The starting design is a 75-residue minibinder whose two helices and connecting loop lie against a bacterial bleomycin resistance protein. All structures and mutation effects described here come from computation, not from experiment.

Target sequence: MNSANLSPAIPQLPSGDIEKTAQFMEQKLGFKVVAKMIEHGFLSVKRGSCEIHFWRTASETDAKNLGSQSSCYIRVENVENLFSEFKDRGVVFRYELTRQLWGMNEMQIDDPYLNAIRFGESFE

Starting binder sequence: SSKREQLRQLRDKYKEDVEELKDSVESFKQAIAEGGSGELALFDPGVLSQPVFNMENSIIRMENVIREIEAVLAQ

Predicted complex (target, then binder):
């Protein structure tokens, strides 16, 4: 009898303005917009196997409050290349690519609603 | 007073924001219930229910804020 198999989780992050979030994810972080449904308050973006969904909050204030407590961690192959790409795109970092004591080479970007998005690669 | 007028303006803005999101939620629910065509067909309907749930919670939080403002305005 086989164990259950799980697929990757899909982060659900708040946004006060779906168009603004879509532009950020596409232009700064190189994600592709899969669905941008302003009238439904829904956005799906994808890059490689990483899929993220955004949902519109009732107010800009609610989005920033929730976003400041929201995060996701994305594992990356070739994170130094991704960092160079983000620098070239003019990304503003919360912290730039750093080899942390816990064995991850990682960086963090905050999106327009303060969602903390970390990108990291294990180093050996 | 000037502070009471600021509170009325904030309440009115929040009421407008809530009504807009309620309309979006109802439209989204209807589209999901119709089996999804176009962009919605790319997604499992169960996955789409999660953003709806999150938006409904945001509405409830803002409705509570509106009630608190109205209580202050009523003295």
């Amino acid at each position: 009898m086989n164990s259950a198999n799980l697929s990757p989780a899909i982060p659900q992050l708040p946004s006060g303005d779906i168009e603004k979030t879509a532009q950020f994810m596409e232009q700064k972080l190189g994600f592709k917009v899969v669905a941008k449904m302003i009238e439904h308050g829904f956005l799906s973006v994808k890059r490689g196997s990483c899929e993220i969904h955004f949902w519109r909050t009732a107010s800009e204030t609610d989005a920033k409050n929730l976003g400041s407590q929201s995060s996701c961690y994305i594992r990356v192959e070739n994170v130094e290349n991704l960092f160079s790409e983000f620098k070239d795109r003019g990304v503003v970092f919360r912290y730039e690519l750093t080899r942390q004591l816990w064995g991850m080479n990682e960086m963090q970007i905050d999106d327009p609603y303060l969602n903390a998005i970390r990108f990291g690669e294990s180093f050996e | 007073s000037s502070k009471r007028e600021q509170l009325r303006q904030l309440r009115d803005k929040y009421k407008e924001d809530v009504e807009e999101l309620k309309d979006s939620v109802e439209s989204f629910k209807q589209a999901i219930a119709e089996g999804g065509s176009g962009e919605l067909a790319l997604f499992d309907p169960g996955v789409l229910s999660q953003p709806v749930f999150n938006m409904e919670n945001s509405i409830i939080r803002m409705e509570n804020v509106i009630r608190e403002i109205e209580a202050v305005l009523a003295q």

On the binder's first helix, S24 and F28 meet target H40. In the loop, F43 rests on the target's strands at A35, F42, S44 and H53. The second helix sets L48 and P51 against target F42, and N54 and M55 against target W55, while S58 and R61 make polar contacts with target D62. Each trial mutates the parent, meaning the best design so far.

What do S24→T and N54→L, one on each helix, do?

Prediction: Predicted binding is essentially unchanged, and the parent stays. Threonine still touches target H40 but loses serine's hydrogen bond to the backbone of target E39. Leucine lies against target W55, as asparagine does.

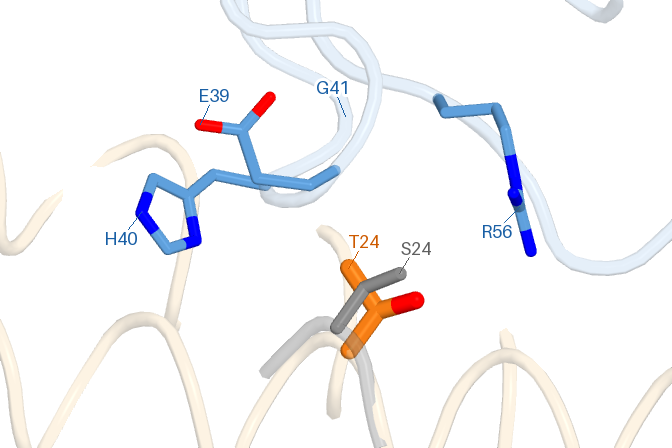
S24→T, with the old side chain in gray, the new one in orange, and target E39, H40, G41 and R56 in blue. Throughout, dashed lines are the polar contacts of just the one model drawn; the text counts only contacts that most of the models share.

How does L48→F, on the second helix, fare?

Prediction: The predicted effect is positive, and this becomes the parent. Leucine reaches only target F42, whereas phenylalanine spans target M37 and F42, so the larger ring probably covers this hydrophobic patch more fully. Binder F43 also gains contact with target M37.

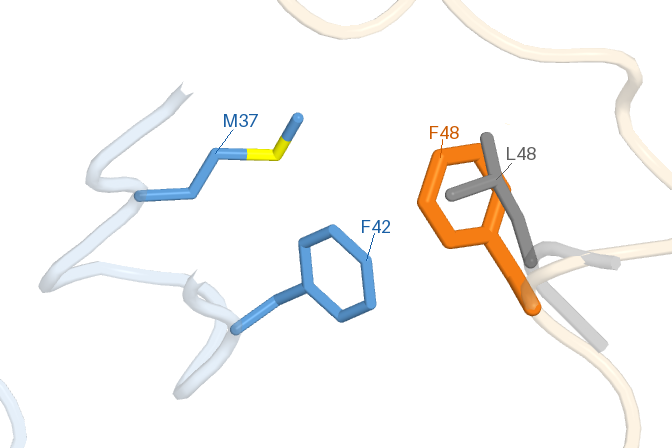
L48→F beside target M37 and F42.

What follows from F43→W in the loop and R61→F on the second helix?

Prediction: Predicted binding is much weaker, and the variant cannot be placed reliably. Tryptophan may be too bulky for the site F43 occupies on the target's strands, and phenylalanine cannot replace R61's salt bridge to target D62. Either could be responsible.

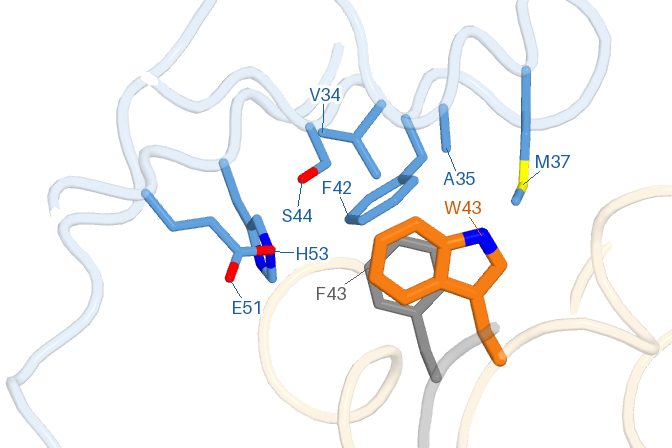
F43→W among target A35, M37, F42, S44 and H53.

Does F28→L, on the first helix, make a difference?

Prediction: Predicted binding is about the same, so the mutation is set aside. Leucine gives up target F42 but stays against target H40, adding a hydrogen bond from its own backbone. An aromatic ring seems dispensable here.

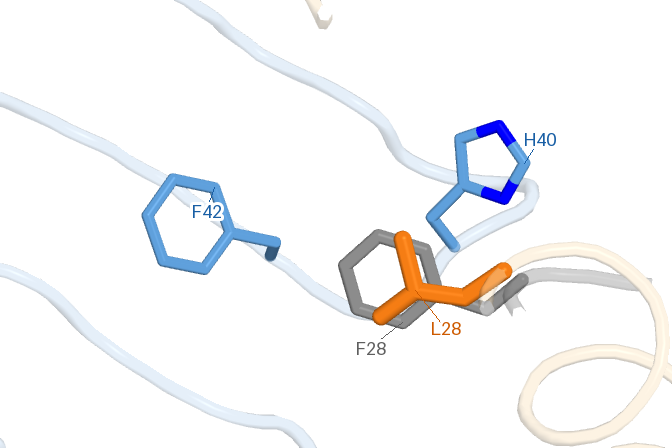
F28→L next to target H40 and F42.

What happens when L21→T, F43→V, V47→T and N54→Y come together?

Prediction: The variant is predicted to bind far worse, and no dependable complex emerges. In the parent, L21 meets target T57 and A58, F43 covers the strands, V47 grazes them, and N54 meets target W55. The first three mutations each remove hydrophobic surface, a plausible cause, although their effects cannot be separated.

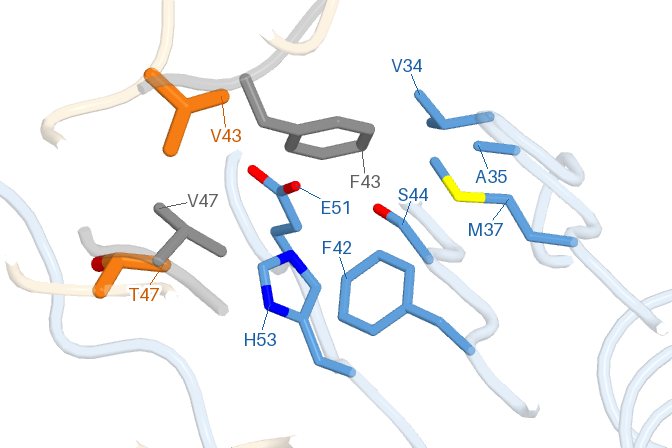
F43→V and V47→T, laid onto the parent's pose near target M37, F42 and H53.

What about F28→H on the first helix with M55→Q on the second?

Prediction: The predicted effect is strongly negative, leaving the binder's position uncertain. The parent's F28 touches target H40 and F42, and its M55 touches target G41 and W55. More polar side chains may pay a price for shedding water against these rings.

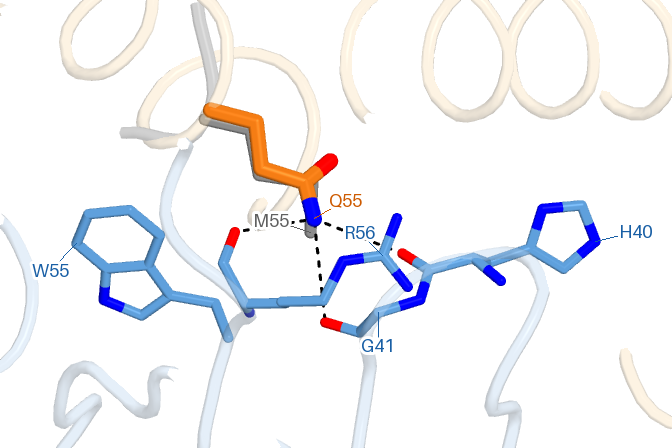
M55→Q with target H40, G41, W55 and R56.

How does the binder respond to Y14→W, F28→L, V47→I and V65→R, spread over both helices?

Prediction: Predicted binding is improved, and all four mutations are carried forward. W14 rests against target T61, without tyrosine's hydrogen bond. I47 settles on target H53, which valine only brushes, and R65 just reaches target N65. L28 again favors target H40, to which binder S27 now forms a hydrogen bond. Since F28→L alone is neutral, the gain probably involves the other mutations.

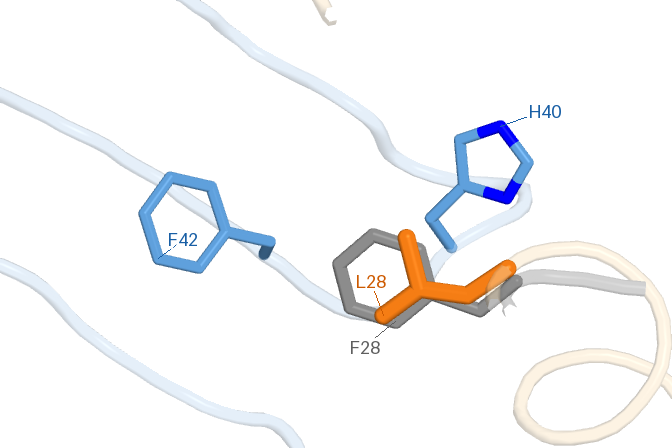
F28→L, one of this trial's mutations, beside target H40 and F42.

What does S27→A do on the first helix?

Prediction: It is expected to reduce affinity. Alanine lacks the hydroxyl that bonds to target H40, and the backbone bond from binder L28 to that histidine disappears too. Losing both with little in return likely explains the drop.

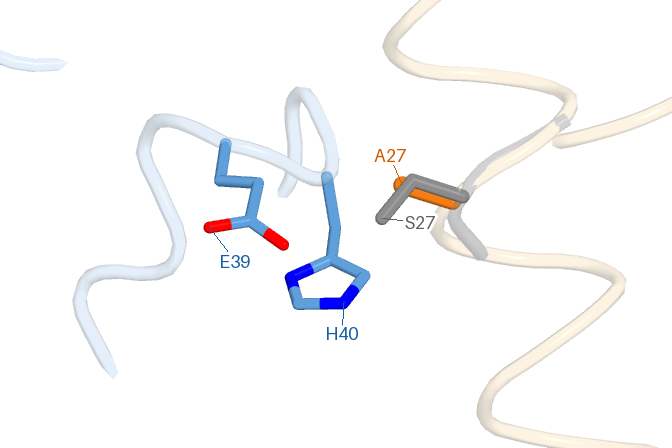
S27→A near target E39 and H40.

And M62→Q, on the second helix?

Prediction: Predicted binding is effectively unchanged, and the parent keeps methionine. Glutamine stays against target A58 and S59 and adds a hydrogen bond to S59, but loses contact with target D62. Binder R65 gains a salt bridge to D62, yet these exchanges bring no clear advantage.

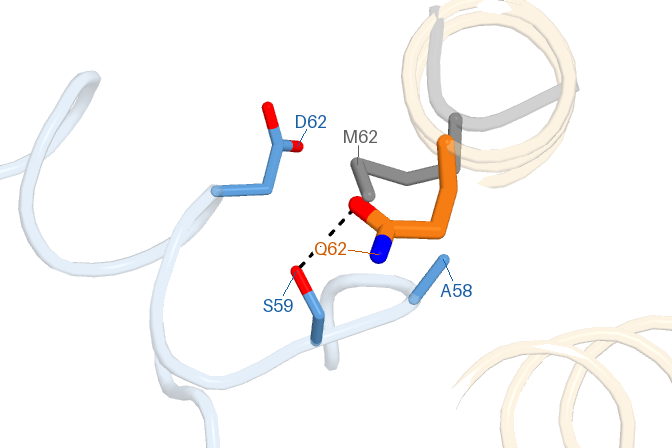
M62→Q with target A58, S59 and D62.

What is the effect of combining S24→N, E39→Y, P51→H and R61→E?

Prediction: Predicted binding is greatly reduced. N24 keeps the bond to the backbone of target E39, and binder Y39 keeps its contacts with target A35 and M37. H51 gains closer contact with target G41, F42 and W55, while binder M55 loses W55. E61 forfeits the salt bridge and puts a negative charge near target D62, making it a likely, though unisolated, cause.

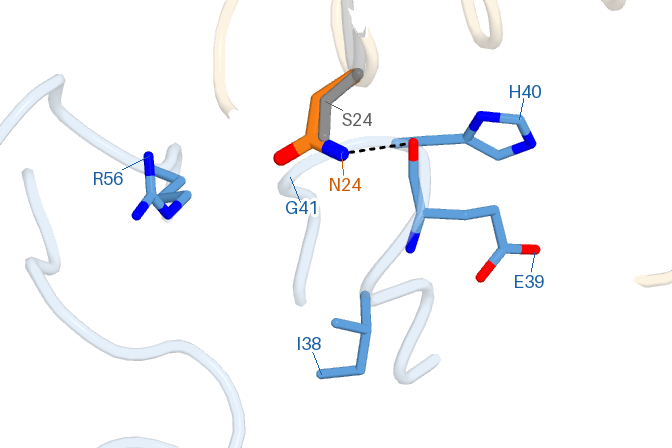
S24→N near target E39, H40, G41 and R56.

How do S27→H and N54→V, one on each helix, turn out?

Prediction: The pair is predicted to bind far worse, with no trustworthy arrangement of the complex. Histidine may be too large where serine bonds to target H40, and branched valine may suit the helix beside target W55 poorly.

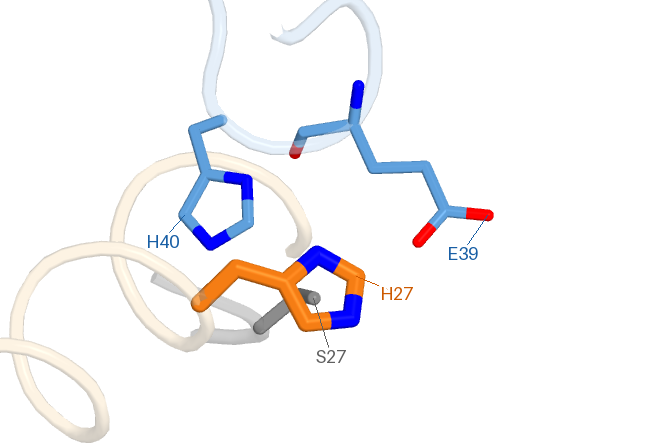
S27→H beside target E39 and H40.

What comes of L42→M in the loop plus F48→A, R61→H and M62→R on the second helix?

Prediction: These mutations are expected to reduce affinity sharply, and the binding geometry is unresolved. Binder L42 only skims target V34, so the others seem likelier causes. Alanine removes the ring covering target M37 and F42, histidine is a poor salt-bridge partner for target D62, and arginine brings bulk and charge beside target A58 and S59.

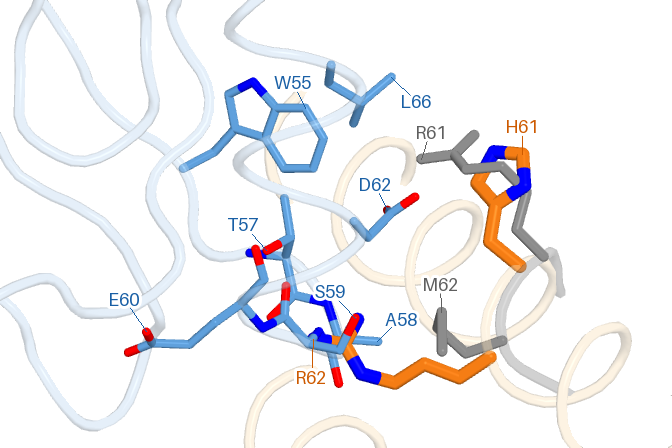
M62→R and R61→H, laid onto the parent's pose near target A58, S59, D62 and L66.

What if P51→V accompanies M62→Q on the second helix?

Prediction: Predicted binding is stronger, and both mutations enter the parent. Valine sits against target F42 and W55, which proline hardly reaches, and Q62 again bonds to target S59. Binder I47 gains target F42, and binder Q50 bonds to target Q12. Because M62→Q alone is neutral on the same parent, valine probably drives the gain, through hydrophobic contact or a more regular helix.

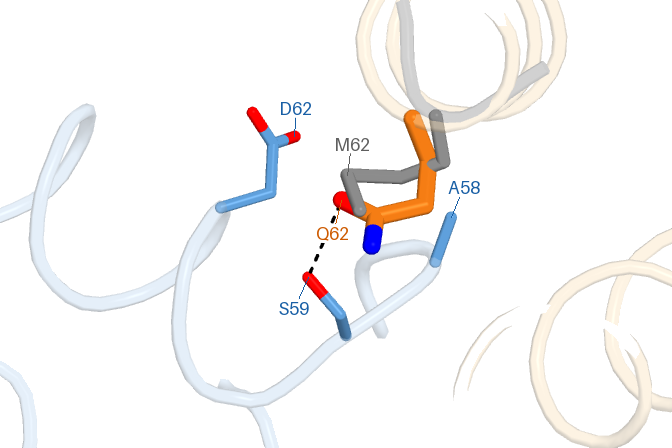
M62→Q, made here with P51→V, beside target A58, S59 and D62.

How do E39→Y and F43→Y behave in the binder's loop?

Prediction: The predicted effect is negative. Y39 touches target A35 and M37, as glutamate does. Y43 gains a hydrogen bond to target S44 but loses M37, and binder V51 and M55 both lose target W55. Accommodating the new hydroxyl may shift the binder at a greater cost than the bond repays.

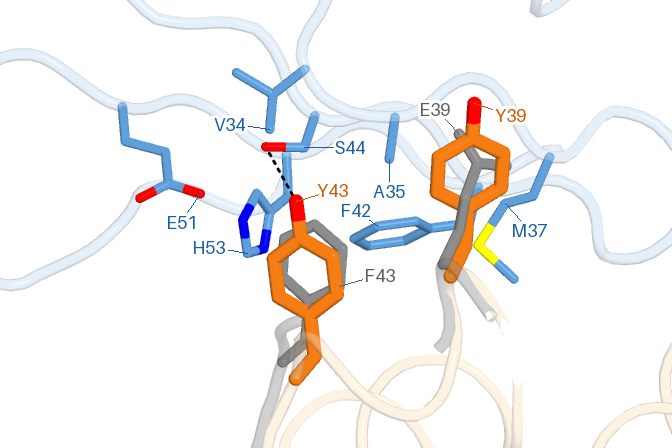
F43→Y and E39→Y among target A35, M37, F42, S44 and H53.

What do the neighboring mutations I47→V and F48→Y do?

Prediction: Predicted binding is weaker. Valine retains target F42 and H53, but tyrosine loses target M37, and binder M55 parts from target W55. A smaller side chain and an added hydroxyl may together loosen the hydrophobic fit.

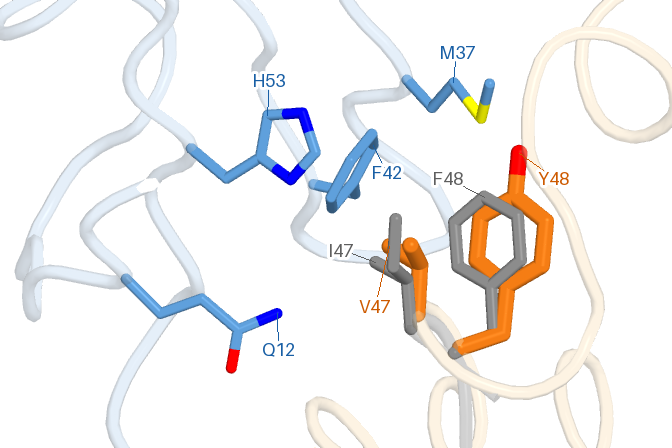
I47→V and F48→Y with target Q12, M37, F42 and H53.

Where do E20→Y, S24→L, F48→K and E68→Q lead?

Prediction: Predicted binding is far weaker, and no convincing placement is found. Tyrosine cannot keep E20's salt bridge to target R56, nor leucine S24's bond to the target backbone. Lysine brings a charge to hydrophobic target M37 and F42, which is probably costly. Binder E68 has no lasting contact to lose.

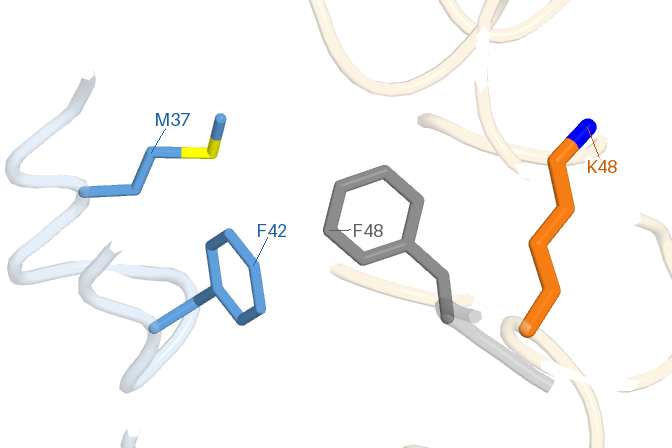
F48→K, laid onto the parent's pose beside target M37 and F42.

What results from S24→V on the first helix and G36→L in the loop?

Prediction: The variant is predicted to bind better, and both mutations are kept. Valine trades the bond to the backbone of target E39 for contact with target H40. Binder L40 also gains H40, while binder S27 loses its bond there, so nonpolar contact may be compensating for polar bonds. Binder position 36 makes no stable contact before or after, leaving any contribution unexplained.

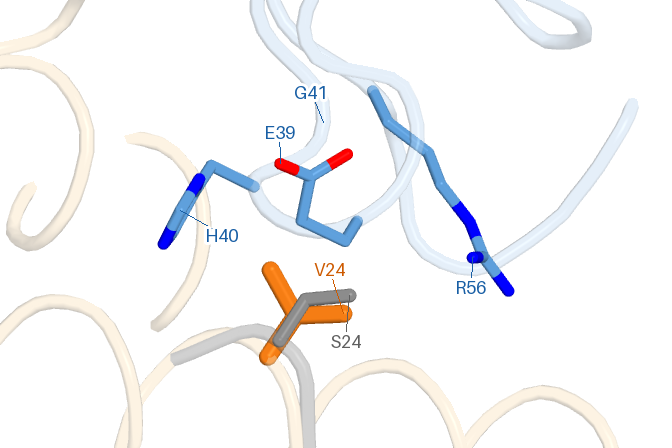
S24→V with target E39, H40, G41 and R56.

This last variant is the best overall and is predicted to bind far better than the start. It carries Y14→W, S24→V, F28→L, G36→L, V47→I, L48→F, P51→V, M62→Q and V65→R.

Final binder sequence: SSKREQLRQLRDKWKEDVEELKDVVESLKQAIAEGLSGELALFDPGIFSQVVFNMENSIIRQENRIREIEAVLAQ

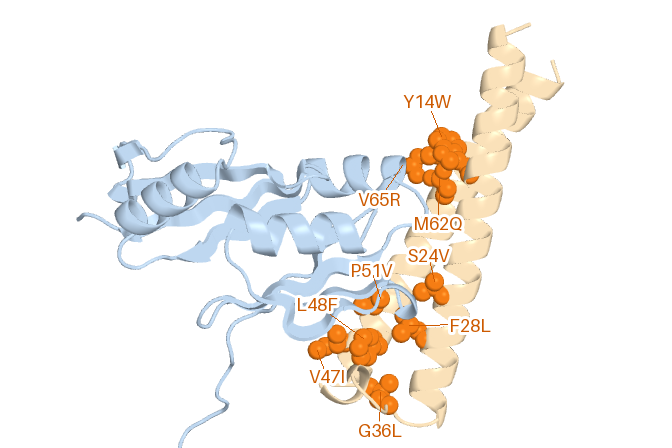
The final complex, with the target in pale blue, the binder in pale orange, and side chains that differ from the start as orange spheres.

Against this target, the predictions favor a hydrophobic center: phenylalanines at binder positions 43 and 48, with I47, V51 and M55, covering the strand surface around target F42, H53 and W55. Around target H40, they favor modest nonpolar side chains such as binder V24, L28 and L40. At the rim, the best design pairs complementary charges, binder E20 with target R56 and binder R61 and R65 with target D62, while binder Q50, S58 and Q62 supply hydrogen bonds.

The predictions disfavor variants that replace binder F43, put a small, polar or charged residue at 48, make 55 polar, or remove the arginine at 61, although this evidence comes from combined mutations. They also suggest that a new hydrogen bond is not worth having if it costs hydrophobic contact with target W55.